Antibody substitutions at the surface of a nuclear transport factor 2 family protein

An arginine, followed by a run of three glycines, marked the antibody's site on the target, a nuclear transport factor 2 family protein from Sphingomonas. Nothing here was measured: all structures and outcomes were computed.

Target sequence: MADRDAVLAAIDAAYAARKRGDKEALATHFAPDATFRVVGRSDVMGFDVGPVDALGAINELIDLFTFHEMERLHAAVSDHTAFVHLRIEVSARGGGRDVTEICDIWTLDDELKTVSLVEFADTATMAQMAASAMAAG

Starting antibody Fv: VH: EVQLQQFGAELVKPGASVKISCKASGYDFTDTVIDWVKQSHGKSLEWIGDINLDYGDTVYNQKFKGKATLTVDKSSSTAYMELRSLTSEDTAIYYCARLGRFGFEHWGQGTSVTVSS VL: DIVMTQSPSSLSVSAGEKVTMSCKSSQSLYLLFLGVHALAWYQQKPGQPPKLLISGASDRASGVPDRFTGSGSGTDFTLTISSVQAEDLAVYYCQNVIPIPLTFGAGTKLELK

Modelled complex:
């Protein structure tokens, strides 16, 4: 059984790197073939929800969305799987700020590197923010 | 019509600082982001960073951290860029621009900064 | 940083001729989530700021004549002017518009013979 505190410490460090927009620091938390997926339908949301290569996808999200504030509301850990519920204040590039919530499902290997990240997000807000940035002016 | 107003020229000495402005006008600029771009004589364009006029949130090109400071006066819809510790390498035209539809649709006329002893 | 490489550095053509210029990026500019290319083209005439011509690699900006066409994908992009006019004399720049830091090519200068 993985140590709950060690699992959450690794995930908290990954979130800190994400908040800073630090692509290099964030990369150290992922296994080479890690995958990322946003839960939803690409044809409804207007963007590709994955699964895709995690580092490429997350780096694109760093370039598109700035996290101004992040607050962990809840977390549950079962062995190497963590369910993390966050409130975030976020802005899209070229747009304004909004407050929303996400739930991330992290699956880690024995070295506490992420092998899979599945994100439940407010995809209506995300799609609207992305569309507003593209239509700004 | 959106307009970004910049004023023409600053002559400054090495080691000094200069603060240049970009006034946005035309209509509601809620959630407007202003980008700054440097163009040295005979060289390409370099992105410096951007600032949100409402919130003052900034993103910098790492190359310009410590050189440039972006600020905003929300009440006048004016973005400012301060360049500090000026050297001859800072001699350039500095543009402000506004992002739209995956490109800079609106540009100021530029402010020429000349660093000379 | 994404390096944007433009070629040729200059072109000299007669009015009415077709012109093609290249922009290559050191990394793919295809945005996985947005499904577009983060590539813009600008025209800059002497003493003027740049003017947006093309966004999303192929979408003409408002007021840009039909003779300007952007194409390409991934890392290889092309700007074509189907019939060059005198007012098209300028330097043309491509730009990475989303991956930070935003970067520009060195430009292609268009001249009339």
């Amino acid at each position: 059984m993985a140590d709950r505190d060690a699992v959450l410490a690794a995930i908290d460090a990954a979130y800190a790197a994400r908040k800073r927009g630090d692509k290099e620091a964030l990369a150290t938390h992922f296994a080479p073939d890690a995958t990322f997926r946003v839960v939803g339908r690409s044809d409804v949301m207007g963007f590709d929800v994955g699964p895709v290569d995690a580092l490429g996808a997350i780096n694109e999200l760093i370039d598109l969305f700035t996290f101004h504030e992040m607050e962990r509301l809840h977390a549950a850990v079962s062995d190497h799987t963590a369910f993390v519920h966050l409130r975030i204040e976020v802005s899209a590039r070229g747009g304004g700020r909004d407050v929303t919530e996400i739930c991330d499902i992290w699956t880690l290997d024995d070295e506490l590197k992420t092998v899979s990240l599945v994100e439940f997000a407010d995809t209506a807000t995300m799609a609207q923010m992305a569309a507003s940035a593209m239509a700004a002016g | 019509e959106v307009q970004l107003q910049q004023f023409g020229a600053e002559l400054v000495k090495p080691g000094a600082s200069v603060k240049i402005s970009c006034k946005a006008s035309g209509y509601d600029f809620t959630d407007t982001v202003i980008d700054w771009v440097k163009q040295s004589h005979g060289k390409s364009l370099e992105w410096i960073g951007d600032i949100n006029l409402d919130y003052g949130d900034t993103v910098y090109n790492q190359k310009f951290k410590g050189k440039a400071t972006l600020t905003v006066d929300k009440s006048s819809s004016t973005a400012y860029m301060e360049l500090r510790s000026l050297t001859s390498e800072d001699t350039a035209i500095y543009y402000c621009a506004r992002l739209g539809r995956f490109g800079f649709e609106h540009w100021g006329q530029g402010t020429s900064v000349t660093v000379s002893s | 940083d994404i390096v944007m490489t433009q070629s040729p550095s200059s072109l000299s053509v007669s009015a009415g001729e077709k012109v093609t210029m290249s922009c290559k990026s050191s990394q793919s500019l295809y945005l996985l989530f947005l499904g577009v290319h983060a590539l813009a083209w600008y025209q800059q005439k002497p003493g003027q700021p740049p003017k947006l011509l093309i966004s999303g690699a192929s979408d003409r900006a408002s007021g840009v004549p039909d003779r300007f066409t952007g194409s390409g994908s991934g890392t290889d992009f092309t700007l074509t002017i189907s019939s060059v006019q005198a007012e098209d004399l300028a330097v043309y720049y491509c730009q990475n518009v989303i991956p930070i830091p935003l970067t520009f090519g060195a430009g292609t200068k268009l001249e009339l013979k």

H: and L: denote the antibody's heavy and light chains, each numbered sequentially, and unprefixed residues belong to the target. Initially the arginine, R93, formed salt bridges with H:D35 and H:D50, while CDR-L1 lay against the helix carrying E60. Each variant was compared with the baseline, the best design up to that point.

The first substitution, H:D31R, replaced a CDR-H1 aspartate that rested on G95 and G96. Its predicted effect was basically to leave binding as it was, and it was not kept. The arginine only grazed G94, G95 and S132, apparently finding no partner for its charge.

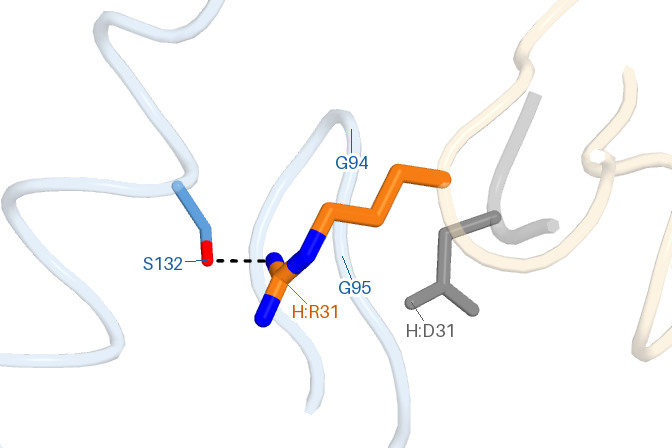
H:D31R near G94, G95 and S132, with the old binder laid onto the new pose, the old side chain gray, the new one orange and target residues blue. Each close-up shows one of several predicted models, with close polar atoms joined by dashes; the description keeps to bonds found in a majority of the models.

H:D31S and H:D57T changed that same aspartate and one in CDR-H2, which touched H68 and formed a salt bridge with R97. With this pair, the modelled association seemed to deteriorate sharply. No reliable pose emerged, so loss of the salt bridge was only a possible cause.

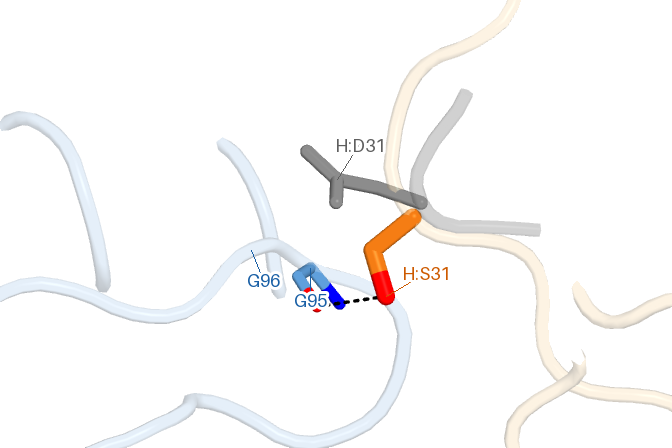
H:D31S with target residues G95 and G96.

H:R101N and L:L32S altered a CDR-H3 arginine whose backbone bonded to that of M134, and a CDR-L1 leucine that touched A57 and bonded through its backbone to E60. This form was predicted to perform on a par with the baseline, which stayed unchanged. Both backbone bonds survived, and the serine added hydrogen bonds to E60 and the D48 backbone. Neighbouring L:F33 lost its own bond to D48, perhaps cancelling the gain.

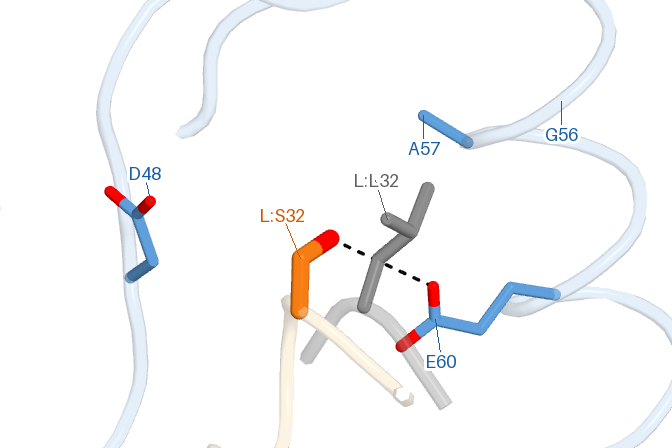
L:L32S with target residues D48, G56, A57 and E60.

L:L32A shortened the same leucine, while L:P99N replaced a CDR-L3 proline that brushed D63. With both in place, computed binding was far weaker than for the baseline. The pose was too uncertain to show why.

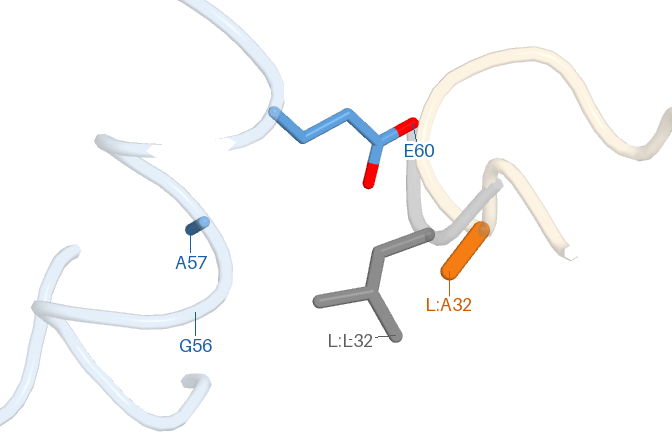
L:L32A with target residues G56, A57 and E60.

H:V33T and L:L31M changed a CDR-H1 valine lying on G94 and a CDR-L1 leucine lying on E60. What they did was boost predicted binding, and both entered the baseline. Threonine, similar to valine in shape but bearing a hydroxyl, hydrogen-bonded to the G94 backbone. Methionine stayed against E60, and L:I100 gained contact with D63. A polar group plausibly suited the exposed glycine backbone, though neither substitution was tested alone.

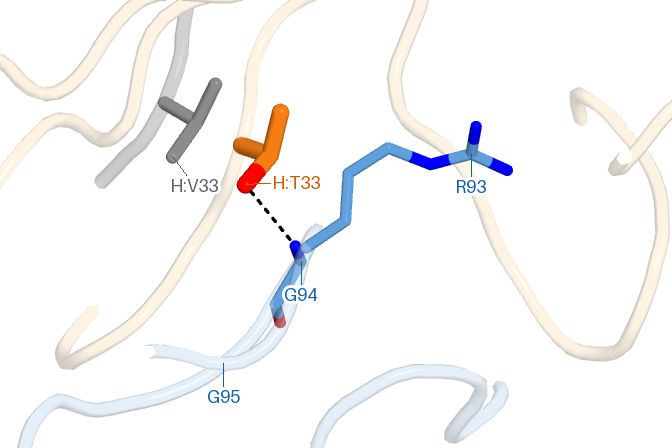
H:V33T with target residues R93, G94 and G95.

H:T32S and H:R101N changed a CDR-H1 threonine with no stable target contact and the arginine that now only skimmed M134, A135 and A136. With these, the modelled association seemed to improve, and both were carried forward. The serine lightly touched G94, and the asparagine made a backbone hydrogen bond with M134. Smaller residues may have let the loops settle, but the credit could not be divided.

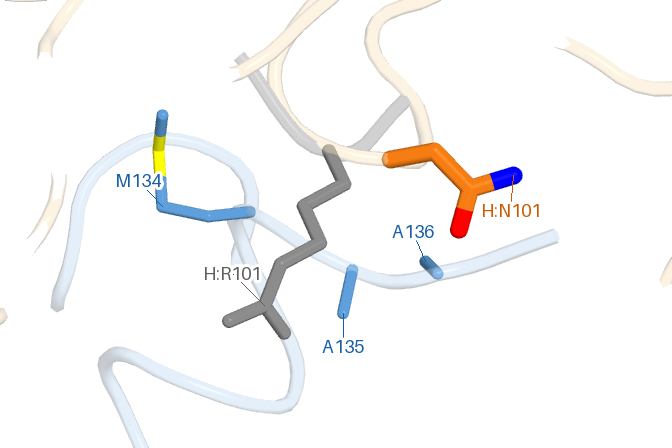
H:R101N with target residues M134, A135 and A136.

H:D57N removed the charge from the aspartate that met H68 and R97. Against the target, this form was predicted to perform worse than the baseline. The asparagine turned to G94 and the G95 backbone, H:N52 lost its bond to G95, and H:Y55 left R97. Since size hardly changed, the missing salt bridge was the likely cause.

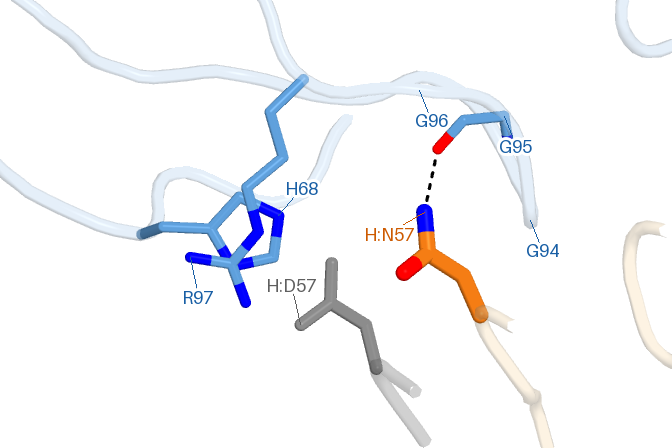
H:D57N with target residues H68, G94, G95, G96 and R97.

H:D57A trimmed that aspartate, and H:G100N replaced a CDR-H3 glycine in faint contact with M134 and A136. With both in place, predicted binding was weaker than for the baseline. Alanine held no steady contact, and asparagine merely brushed the target's tail, again suggesting that R97 needed its acidic partner.

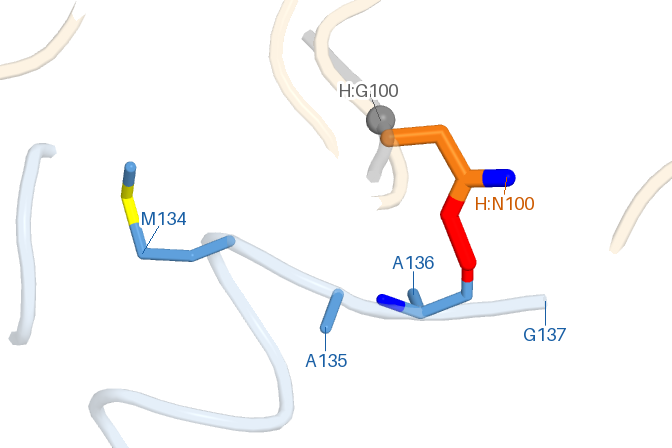
H:G100N with target residues M134 to G137.

L:I100D replaced a CDR-L3 isoleucine that leaned on D63 and bonded through its backbone to K23 and D63. What it did was greatly reduce predicted binding. The aspartate scarcely reached D63, and those bonds disappeared, probably because the like charges repelled each other.

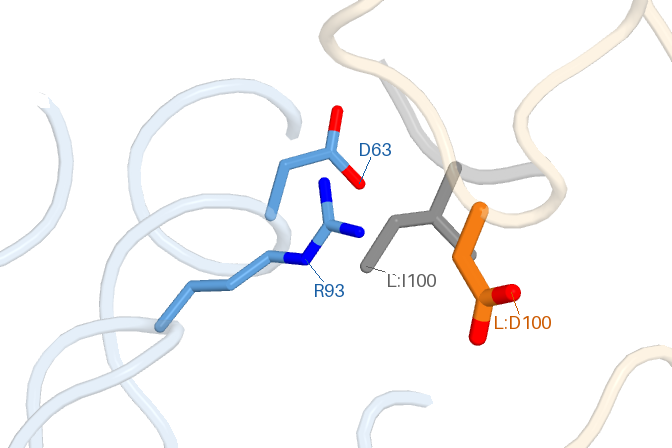
L:I100D with target residues D63 and R93.

L:F33L changed a CDR-L1 phenylalanine nestled among F36, V38, M45, F47, A57, E60 and L61. With leucine, the modelled association seemed to improve, and this variant became the baseline. Leucine retained A57, E60 and L61 and gained a backbone bond with D48, while the L:L34 backbone bonded to E60. The smaller side chain may have seated the loop better, outweighing lost hydrophobic contacts and the lost salt bridge between H:D35 and R93.

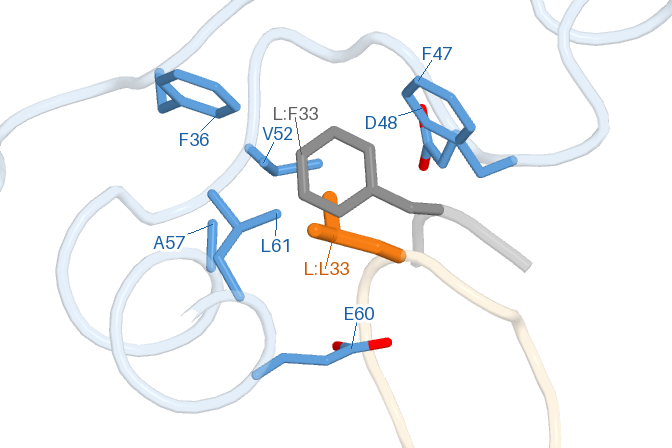
L:F33L with target residues including F47, D48, A57, E60 and L61.

L:L32Y and L:I98V changed the leucine now resting on G56 and a CDR-L3 isoleucine touching L64 and M134. This form was predicted to perform far worse than the baseline. Tyrosine added bulk without new contacts, and the shorter valine kept L64 but lost M134. Either could have contributed, though the contacts hardly explained so large a drop.

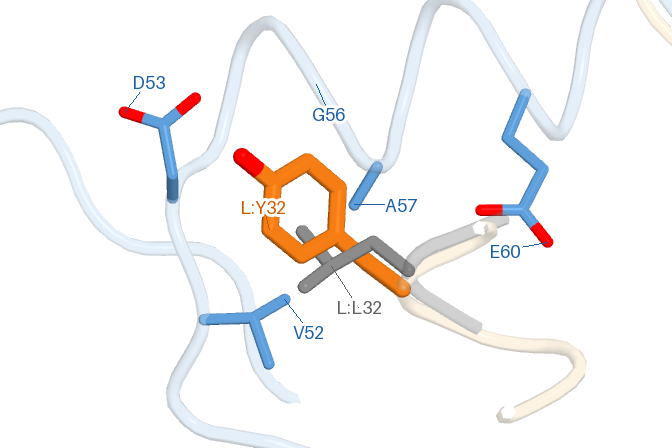
L:L32Y with target residues V52, D53, G56, A57 and E60.

H:T33P replaced the threonine on G94, and L:L33F restored phenylalanine where leucine met A57, E60 and L61. With both in place, computed binding was weaker than for the baseline. Proline still touched G94, while phenylalanine reached M45 and F47 but gave up the D48 backbone bond. This fitted the earlier preference for leucine, although proline may have shared the blame.

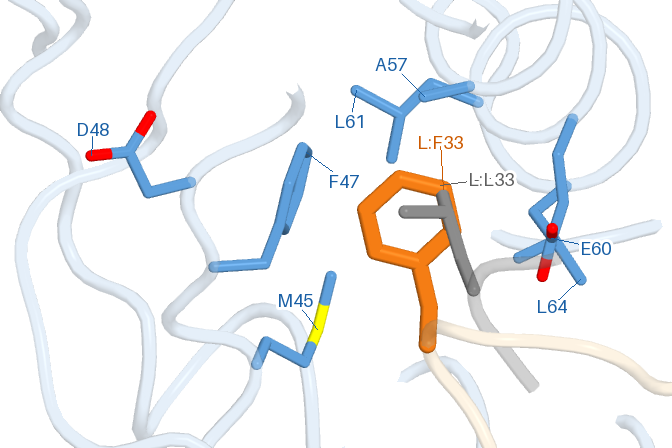
L:L33F with target residues including M45, F47, D48, L61 and L64.

H:D31R and L:P99T changed the aspartate on G95 and G96 and the proline beside D63. Their predicted effect was basically a steep reduction in binding. Arginine formed a salt bridge with D98 and threonine a hydrogen bond with D63, but backbone bonds from L:V97 to R93 and from L:I100 to D63 vanished. The new bonds apparently could not make up for a disturbed CDR-L3.

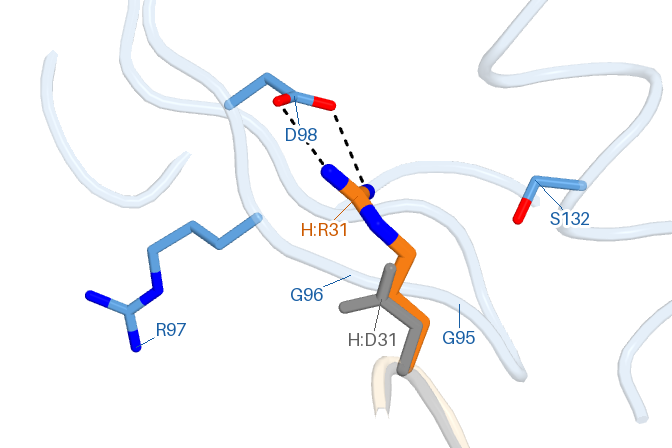
H:D31R with target residues G95, G96, R97, D98 and S132.

L:M31H replaced the methionine lying against E60. With histidine, the modelled association seemed to deteriorate severely. The ring still touched E60, but L:L32 lost G56, and L:L33 lost A57 and its D48 bond. A rigid ring may have displaced a loop that flexible methionine accommodated.

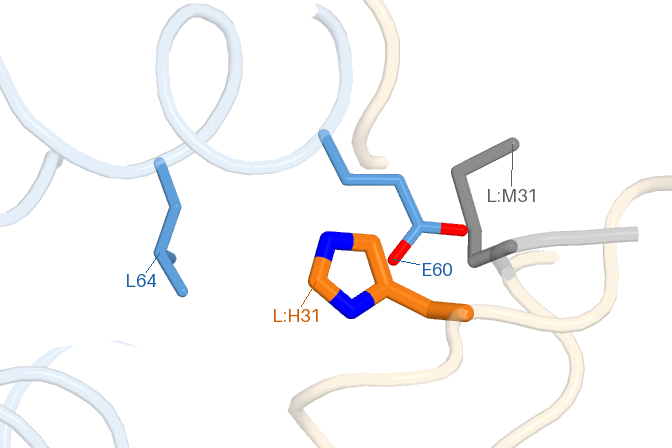
L:M31H with target residues E60 and L64.

H:D31R and L:M31L changed the aspartate on the glycines and returned the methionine on E60 to leucine. Against the target, this form was predicted to perform far worse than the baseline. Arginine again paired with D98, leucine kept E60, and H:D35 regained R93, so the contacts did not explain the result.

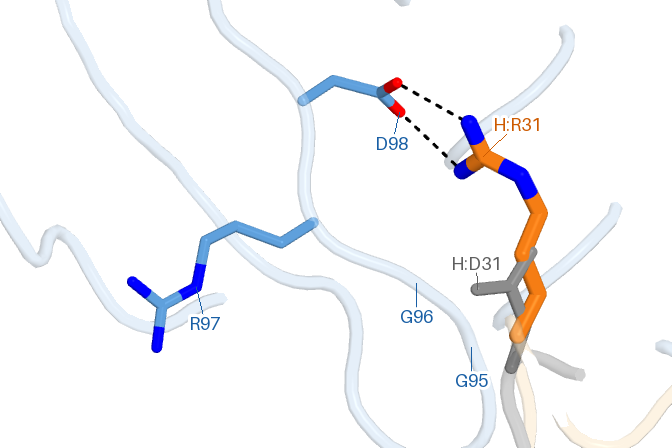
H:D31R with target residues G95, G96, R97 and D98.

L:P99T alone replaced the proline that grazed D63. With it in place, predicted binding was weaker than for the baseline. Threonine hydrogen-bonded to D63, while the L:I100 backbone again lost its bond to that residue. Proline probably mattered for holding the loop's shape, despite touching so little.

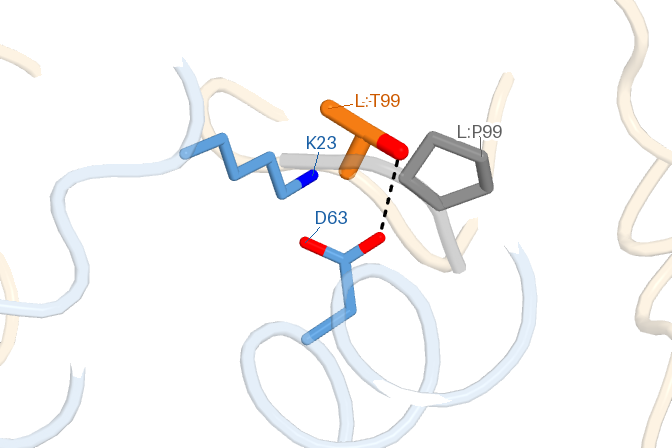
L:P99T with target residues K23 and D63.

The best design overall carried H:T32S, H:V33T, H:R101N, L:L31M and L:F33L. It was predicted to bind far better than the starting antibody, with a confidently modelled interface.

Final antibody Fv: VH: EVQLQQFGAELVKPGASVKISCKASGYDFTDSTIDWVKQSHGKSLEWIGDINLDYGDTVYNQKFKGKATLTVDKSSSTAYMELRSLTSEDTAIYYCARLGNFGFEHWGQGTSVTVSS VL: DIVMTQSPSSLSVSAGEKVTMSCKSSQSLYMLLLGVHALAWYQQKPGQPPKLLISGASDRASGVPDRFTGSGSGTDFTLTISSVQAEDLAVYYCQNVIPIPLTFGAGTKLELK

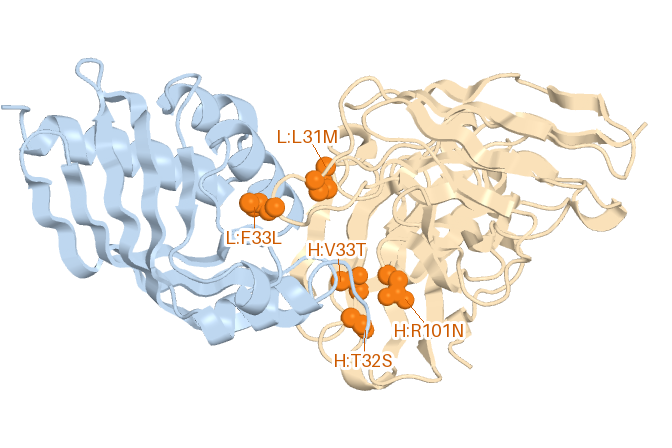
The whole final complex, with the target pale blue, the binder pale orange and side chains that differ from the start as orange spheres.

On the heavy chain, the predictions favored an acidic H:D57 facing R97 and H68, with the small polar residues H:D31, H:S32 and H:T33 along the glycine run and H:N101 beside M134. The serine, threonine and asparagine were gained only through paired substitutions, as was L:M31. On the light chain, they favored nonaromatic hydrophobic side chains: L:M31, L:L32 and L:L33 against the E60 helix, L:I98 between L64 and M134, and L:I100 on D63, with L:P99 retained.

The changes to avoid, by these predictions, were neutralizing H:D57, placing an acid against D63, and putting rings at L:31 or L:33. Tyrosine at L:32 and arginine at H:31 appeared in no improved variant. An extra side-chain contact was generally a poor trade when it cost a light-chain backbone bond to D48, D63 or R93.